# Side-chain swaps in a minibinder against a DUF2283 domain-containing protein

A valine projects from a loop of the target, a bacterial DUF2283 domain-containing protein, beside strands that carry a tyrosine, a leucine and several charged residues. Variants of a 74-residue minibinder were compared at this site. All structures and changes in binding described here came from computation, and none was measured.

Target sequence: MKLKYDSTVDALYISFKKGPTQVTTVRFTEDVAIDLGPKEDIVGIEILSASEHLDFLKKKPTVHLENLKAV

Starting binder sequence: SLSDETIIITVERTLKKGKGPQDALGFLLRVYGDYSEREAIERARSLFRRERERKGSPEVDEIIDFMERKLREL

Modelled complex:
């Protein structure tokens, strides 16, 4: 999982899959879209105006991981 | 990576805010960061030429003109 933030344009991309994958983009709002693979698996999430929607970007950005394990 | 639709929206918003086309191109070069500068601009130009055919706008025309100028300078 990779988070890529472009502060110049205030856009965040959250990637769940490596490498190029054919995707269908489903736009949930003007600022939020979900990228789906051929089996409707989640490839990524696109967030525009990310600092307006995500409090962790407004402050010291941190990510806390809890109870993650391979299944 | 960002979808084509999201890339177009982002560039249009950047230009509507009164930022210059250099900022929009900077974003596009980061999106296509695995390519050379020439290849990145050519790919971005192709995307915006298709958007111009689908739905023209002053912002789409502006970024196409700017990219064409940059390609002549390379």
């Amino acid at each position: 999982m990779k988070l890529k933030y472009d502060s110049t344009v205030d856009a965040l991309y959250i990637s769940f899959k490596k490498g190029p994958t054919q995707v269908t983009t489903v736009r949930f709002t003007e600022d939020v879209a979900i990228d789906l693979g051929p089996k409707e698996d989640i490839v990524g999430i696109e967030i525009l105006s990310a600092s307006e929607h995500l409090d962790f970007l407004k402050k010291k950005p941190t990510v806390h991981l809890e109870n993650l394990k391979a299944v | 990576s960002l979808s084509d639709e999201t890339i177009i929206i982002t560039v249009e918003r950047t230009l509507k805010k009164g930022k210059g086309p250099q900022d929009a191109l900077g974003f596009l070069l980061r999106v296509y960061g695995d390519y050379s500068e020439r290849e990145a601009i050519e790919r971005a130009r192709s995307l915006f030429r298709r958007e111009r055919e689908r739905k023209g706008s002053p912002e789409v025309d502006e970024i196409i003109d700017f990219m064409e100028r940059k390609l002549r300078e390379l």

Each step was made on, and compared with, the best design so far, called the reference.

## Step 1: R30P

Binder Arg30, in helix 2, lay against target Asp6 and formed a salt bridge with it. Its replacement by proline was predicted to be severely damaging. No reliable complex was obtained. Proline cannot pair with a carboxylate and probably also distorted the helix.

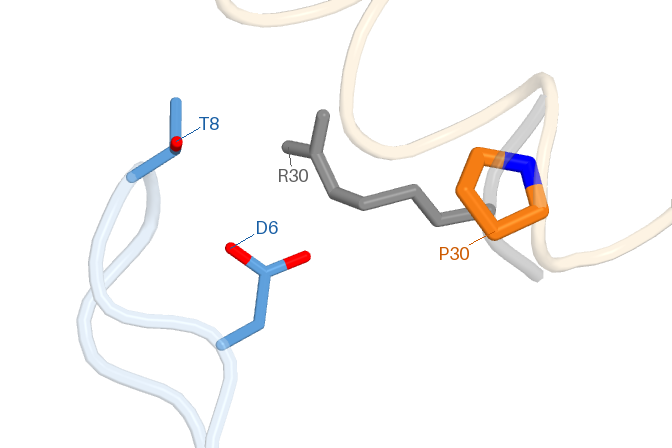
R30P near target Asp6 and Thr8, with the old side chain in gray, the new one in orange and target residues in blue. Dashes in these pictures mark polar contacts in a single prediction; the text counts only contacts that most of the models share.

## Step 2: R30K

The same arginine, the partner of target Asp6, was swapped for lysine. Predicted binding was reduced, and the binder's placement was uncertain. Since the charge was preserved, the reach or hydrogen-bonding geometry of arginine may have mattered as well.

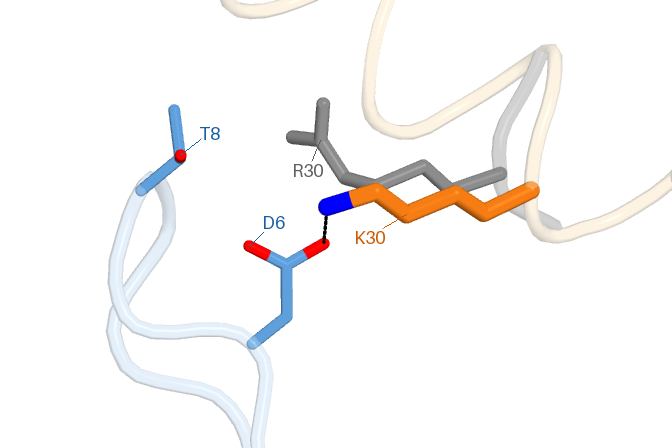
R30K with target Asp6 and Thr8.

## Step 3: S1Q and E5Q

Glutamine replaced both binder Ser1, which made a backbone hydrogen bond to target Tyr13, and binder Glu5, which rested on target Arg27 in a salt bridge. The pair was predicted to be tolerated, without benefit, and the reference was kept. Gln1 only grazed target Tyr13, Asp35 and Glu46, while Gln5 stayed against Arg27 and hydrogen-bonded to it. A neutral polar contact apparently could stand in for the charged one.

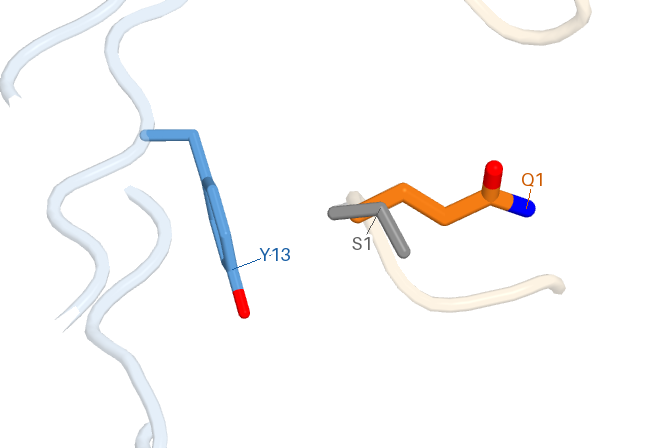
S1Q beside target Tyr13.

## Step 4: F27A

Binder Phe27, which leaned from helix 2 onto target Val9, was cut back to alanine. This variant was predicted to bind far worse and had no well-defined position on the target. A methyl group was probably too small to cover the valine as the ring had.

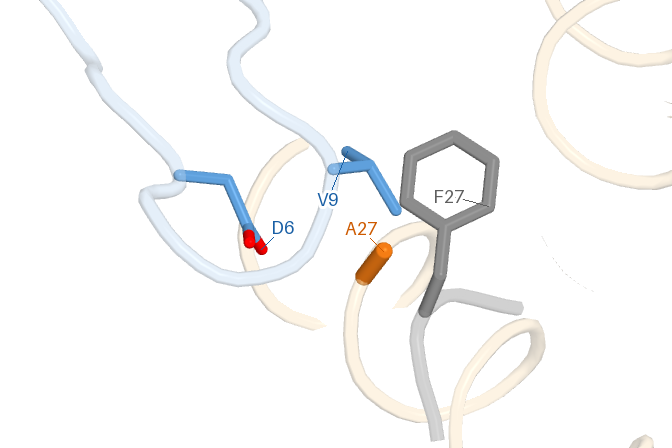
F27A with target Asp6 and Val9.

## Step 5: D23I

Binder Asp23, in helix 2, had no consistent target contact and was changed to isoleucine. The swap was expected to enhance affinity, and it was carried into the reference. Ile23 lightly brushed target Thr8 and Val9, and binder Arg30 gained a hydrogen bond to Thr8. A nonpolar side chain may have suited the surroundings of Val9 better than a carboxylate, although the direct contact was marginal.

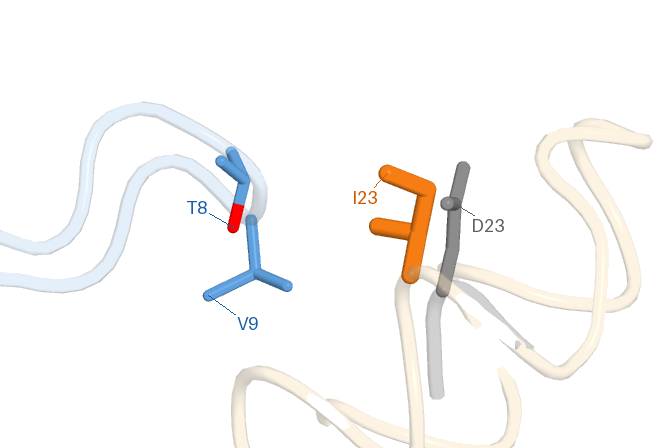
D23I beside target Thr8 and Val9.

## Step 6: F27M and R30P

Methionine replaced binder Phe27, which covered target Val9, and proline replaced binder Arg30, which now engaged target Asp6 and Thr8. Predicted binding fell sharply, and the complex could not be modelled with confidence. The proline could have sufficed, given step 1, so the effect of methionine remained unknown.

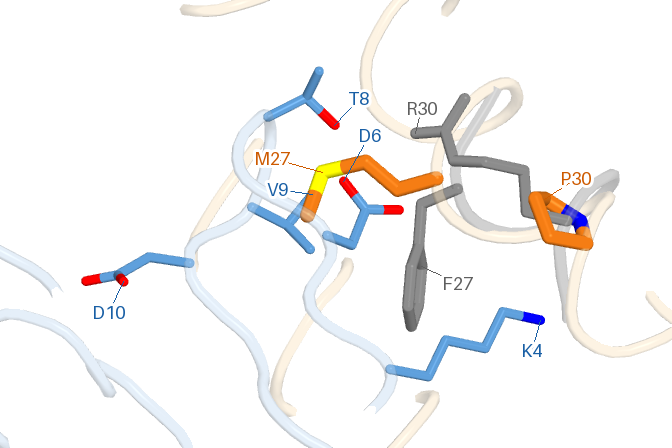
F27M and R30P laid onto the reference pose, with target Lys4, Asp6, Thr8, Val9 and Asp10.

## Step 7: T10M

Binder Thr10, in helix 1, touched target Val9 and was swapped for methionine. The change was expected to reduce affinity greatly. Met10 reached target Val9, Ala11 and Leu48, while binder Glu5 lost its packing against target Arg27. Despite its wider contacts, the long side chain may have crowded a space better suited to a short, branched one.

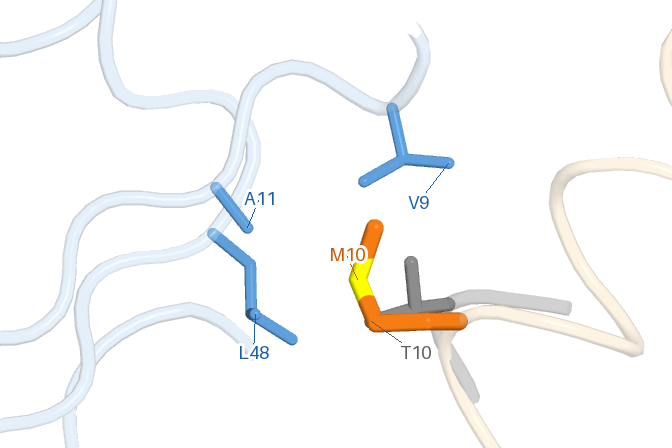
T10M among target Val9, Ala11 and Leu48.

## Step 8: L2V and T6E

Binder Leu2, which lay on target Tyr13 and Glu46, became valine. Binder Thr6, which hydrogen-bonded to target Arg27 and Glu46 and sat against Glu46 and Leu48, became glutamate. Together the swaps were predicted to be highly damaging, and no dependable binding arrangement emerged. Reduced packing and an acid placed near Glu46 were both plausible causes, which this variant could not separate.

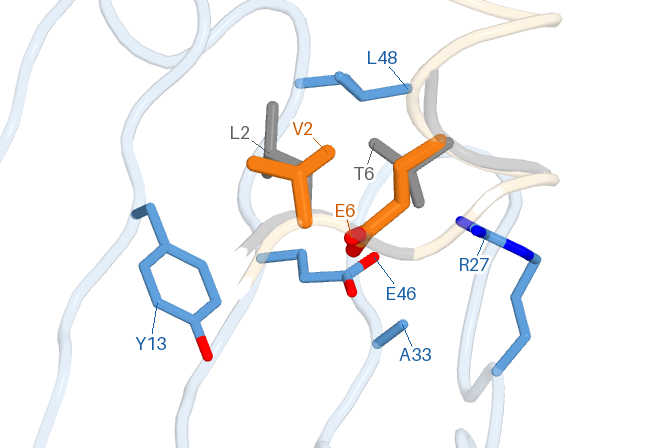
T6E and L2V superimposed on the reference pose, with target Tyr13, Arg27, Ala33, Glu46 and Leu48.

## Step 9: E5S and R30K

Serine replaced binder Glu5, the partner of target Arg27, and lysine replaced binder Arg30, the partner of target Asp6 and Thr8. The variant was predicted to bind worse. Ser5 hydrogen-bonded to Arg27, and binder Ile9 gained contact with target Glu30. Lys30 lay against Asp6 and kept the salt bridge, but lacked the bond to Thr8. Step 2 made the lysine a likely cause, although the serine may have contributed.

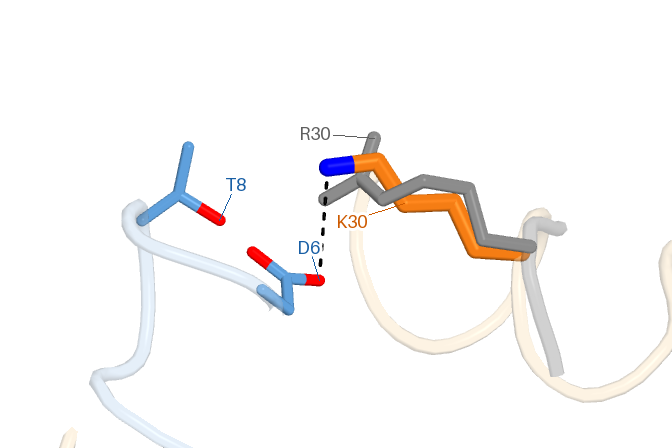
R30K beside target Asp6 and Thr8.

## Step 10: T6E

Binder Thr6, set in helix 1 among target Arg27, Glu46 and Leu48, was changed to glutamate on its own. A large reduction in binding was predicted. Glu6 formed a salt bridge with Arg27 but also came close to the negatively charged Glu46. Packing was lost between binder Leu2 and target Tyr13, and between binder Glu5 and Arg27. Repulsion and the disturbance of these neighbours probably outweighed the new ion pair.

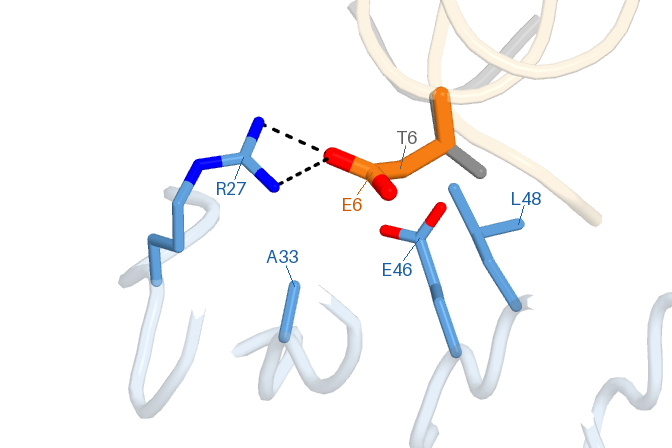
T6E with target Arg27, Ala33, Glu46 and Leu48.

## Step 11: L2V

Binder Leu2, in the N-terminal loop against target Tyr13 and Glu46, was shortened to valine with no other change. This swap was predicted to be damaging. Val2 still met Tyr13 but no longer packed against Glu46, suggesting that it was too short to span both.

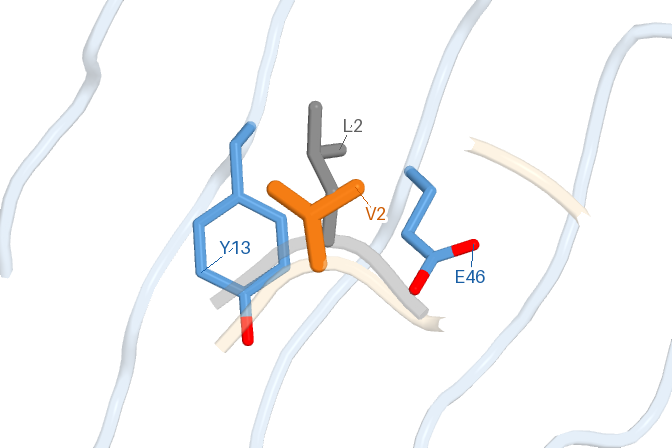
L2V beside target Tyr13 and Glu46.

## Step 12: R13K and R30Y

Binder Arg13, in helix 1, formed salt bridges with target Glu30 and Asp31 and a hydrogen bond with Ser49. It became lysine, while binder Arg30, which engaged target Asp6 and Thr8, became tyrosine. Predicted binding was greatly reduced, and the binder could not be placed reliably. Loss of the positive charge facing Asp6 was a plausible cause, but neither swap was tested alone.

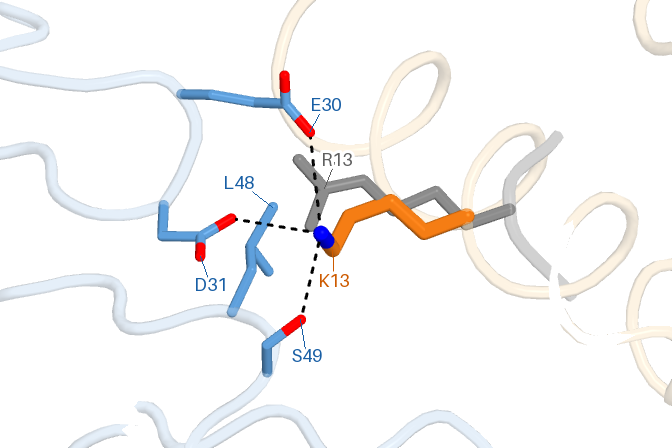
R13K with target Glu30, Asp31, Leu48 and Ser49.

## Step 13: K19R

Binder Lys19, in the loop after helix 1, hydrogen-bonded to the backbone of target Thr8. With arginine in its place, predicted binding was essentially unchanged, and the reference retained lysine. Arg19 made the same bond, so either donor appeared adequate.

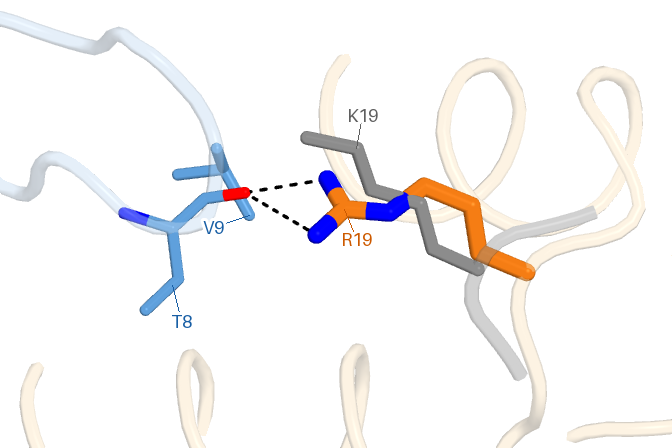
K19R near target Thr8 and Val9.

## Step 14: L2I and R13K

Isoleucine replaced binder Leu2, which rested on target Tyr13 and Glu46, and lysine replaced binder Arg13, which engaged target Glu30, Asp31 and Ser49. The combination was expected to reduce affinity. Ile2 made only glancing contact with the leucine's former partners. Lys13 preserved the polar contacts and also met target Leu48, and binder Ile9 gained contact with target Arg27. Poorer packing at position 2 would fit the valine result, but a cost from the lysine could not be excluded.

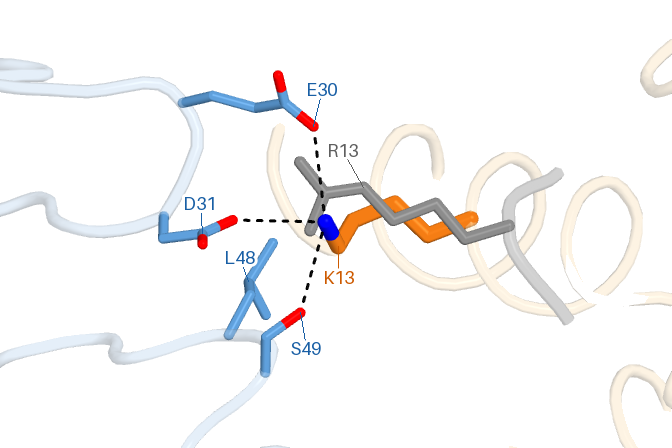
R13K among target Glu30, Asp31, Leu48 and Ser49.

## Step 15: T10V

Binder Thr10, in contact with target Val9, was swapped for valine. The change was predicted to be advantageous and joined D23I in the reference. Val10 packed against both Val9 and Leu48 of the target. Exchanging a hydroxyl for a methyl probably matched this nonpolar patch without the length of methionine. Binder Glu5 again lost its packing against target Arg27, so that loss alone was unlikely to explain step 7.

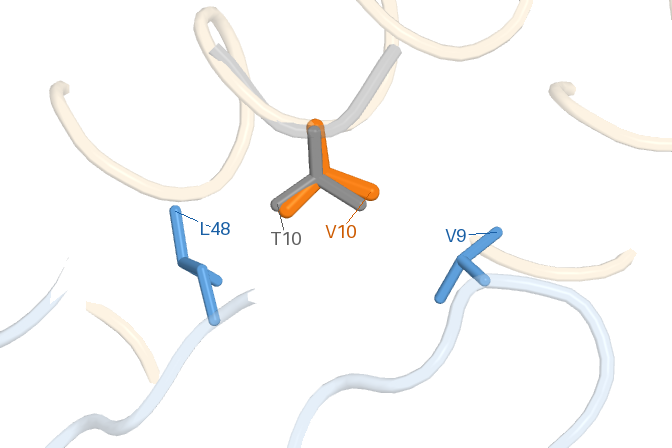
T10V with target Val9 and Leu48.

## Step 16: L2K

Lysine was introduced in place of binder Leu2, which lay across target Tyr13 and Glu46. The resulting design was predicted to bind much worse. Lys2 retained contact with Tyr13 but formed no salt bridge with Glu46, and binder Thr6 lost its packing against target Leu48. An unpaired charge was probably a poor substitute for a hydrophobic side chain here.

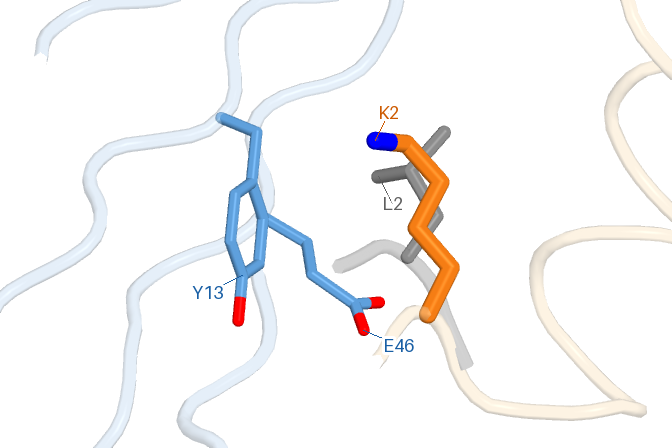
L2K beside target Tyr13 and Glu46.

## Step 17: R13P

Binder Arg13, paired with target Glu30 and Asp31, was changed to proline. A steep loss of affinity was predicted, with no trustworthy model of the complex. The swap removed the charge facing these acids and probably disrupted helix 1.

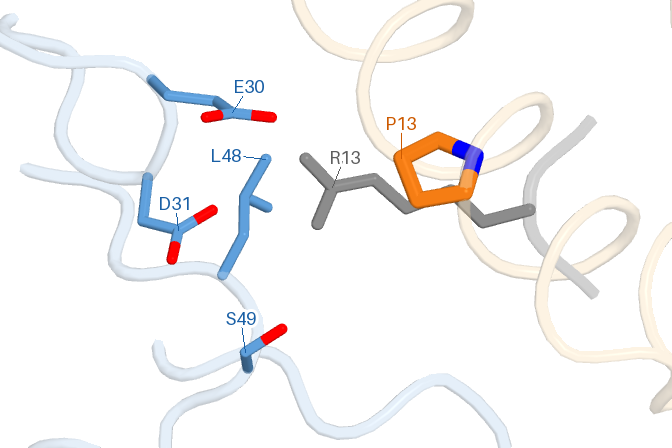
R13P with target Glu30, Asp31, Leu48 and Ser49.

## Step 18: E5D

Binder Glu5, which still formed a salt bridge with target Arg27, was shortened to aspartate. The swap was predicted to be tolerated, with little change, and was not carried forward. Asp5 had no persistent target contact. As in step 3, the salt bridge appeared to contribute little.

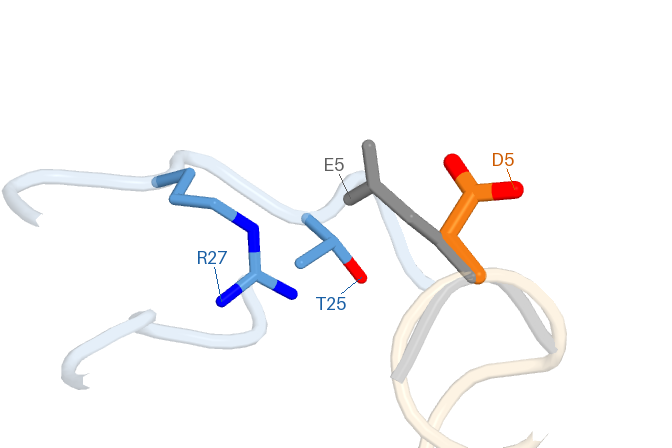
E5D near target Thr25 and Arg27.

## Step 19: S1G and L2F

Glycine replaced binder Ser1, which made a backbone hydrogen bond to target Tyr13, and phenylalanine replaced binder Leu2, which touched target Tyr13 and Glu46. Predicted binding was improved, and both swaps entered the reference. Gly1 only skimmed target Tyr13, Asp35 and Glu46, whereas Phe2 spread over target Ala11, Leu12, Tyr13 and Glu46. Binder Glu5 regained its packing against target Arg27. Broader coverage of the strands by the ring was the likeliest explanation, although its effect was not separated from that of the glycine.

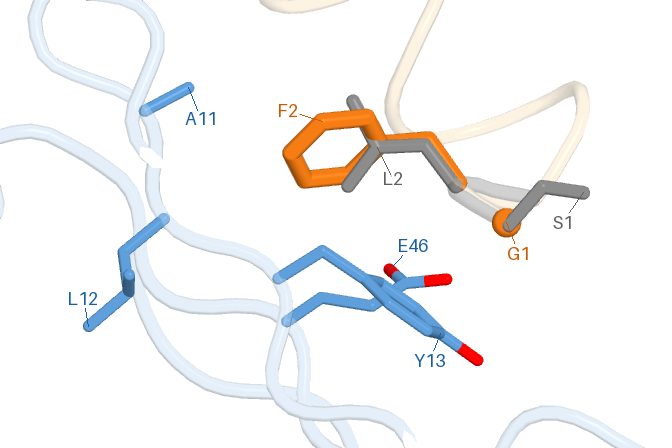
L2F and S1G with target Ala11, Leu12, Tyr13 and Glu46.

## The design carrying S1G, L2F, T10V and D23I

The best design of the series came from step 19 and was predicted to bind far better than the starting binder.

Final binder sequence: GFSDETIIIVVERTLKKGKGPQIALGFLLRVYGDYSEREAIERARSLFRRERERKGSPEVDEIIDFMERKLREL

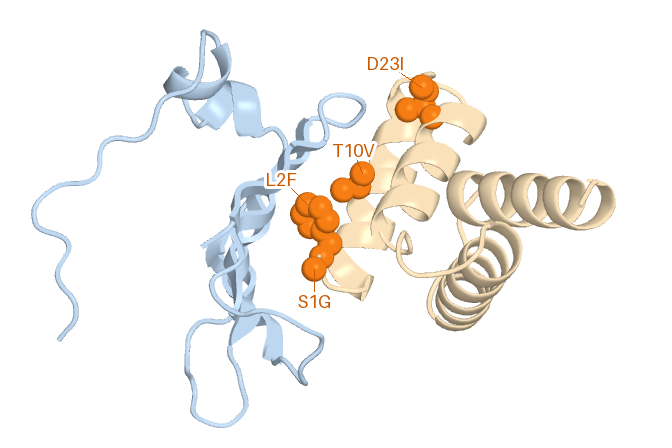
The whole final complex, with the target in pale blue, the binder in pale orange and side chains that differ from the start as orange spheres.

## What the predictions favored at this site

The predictions favored hydrophobic side chains sized to each part of the target. Around target Val9 and Leu48, these were a compact valine at binder position 10, phenylalanine at 27 and isoleucine rather than aspartate at the peripheral position 23. Binder Ile9, which was never varied, also covered Leu48. Over target Tyr13 and Glu46, binder position 2 did best as phenylalanine, tested together with Gly1, followed by leucine.

Polar contacts completed the modelled interface. Binder Thr6 offered a small, neutral hydrogen-bonding group between target Arg27 and Glu46, and the unvaried binder Ser3 also bonded to Glu46. Arginine was favored at binder position 30, facing target Asp6 and Thr8, and was retained at 13, where it paired with target Asp31 in the final model. Binder positions 1, 5 and 19 appeared more permissive.

The predictions argued against proline at the helical binder positions 13 and 30, lysine at 30, glutamate at 6, methionine at 10, alanine at 27, and valine, lysine or possibly isoleucine at 2.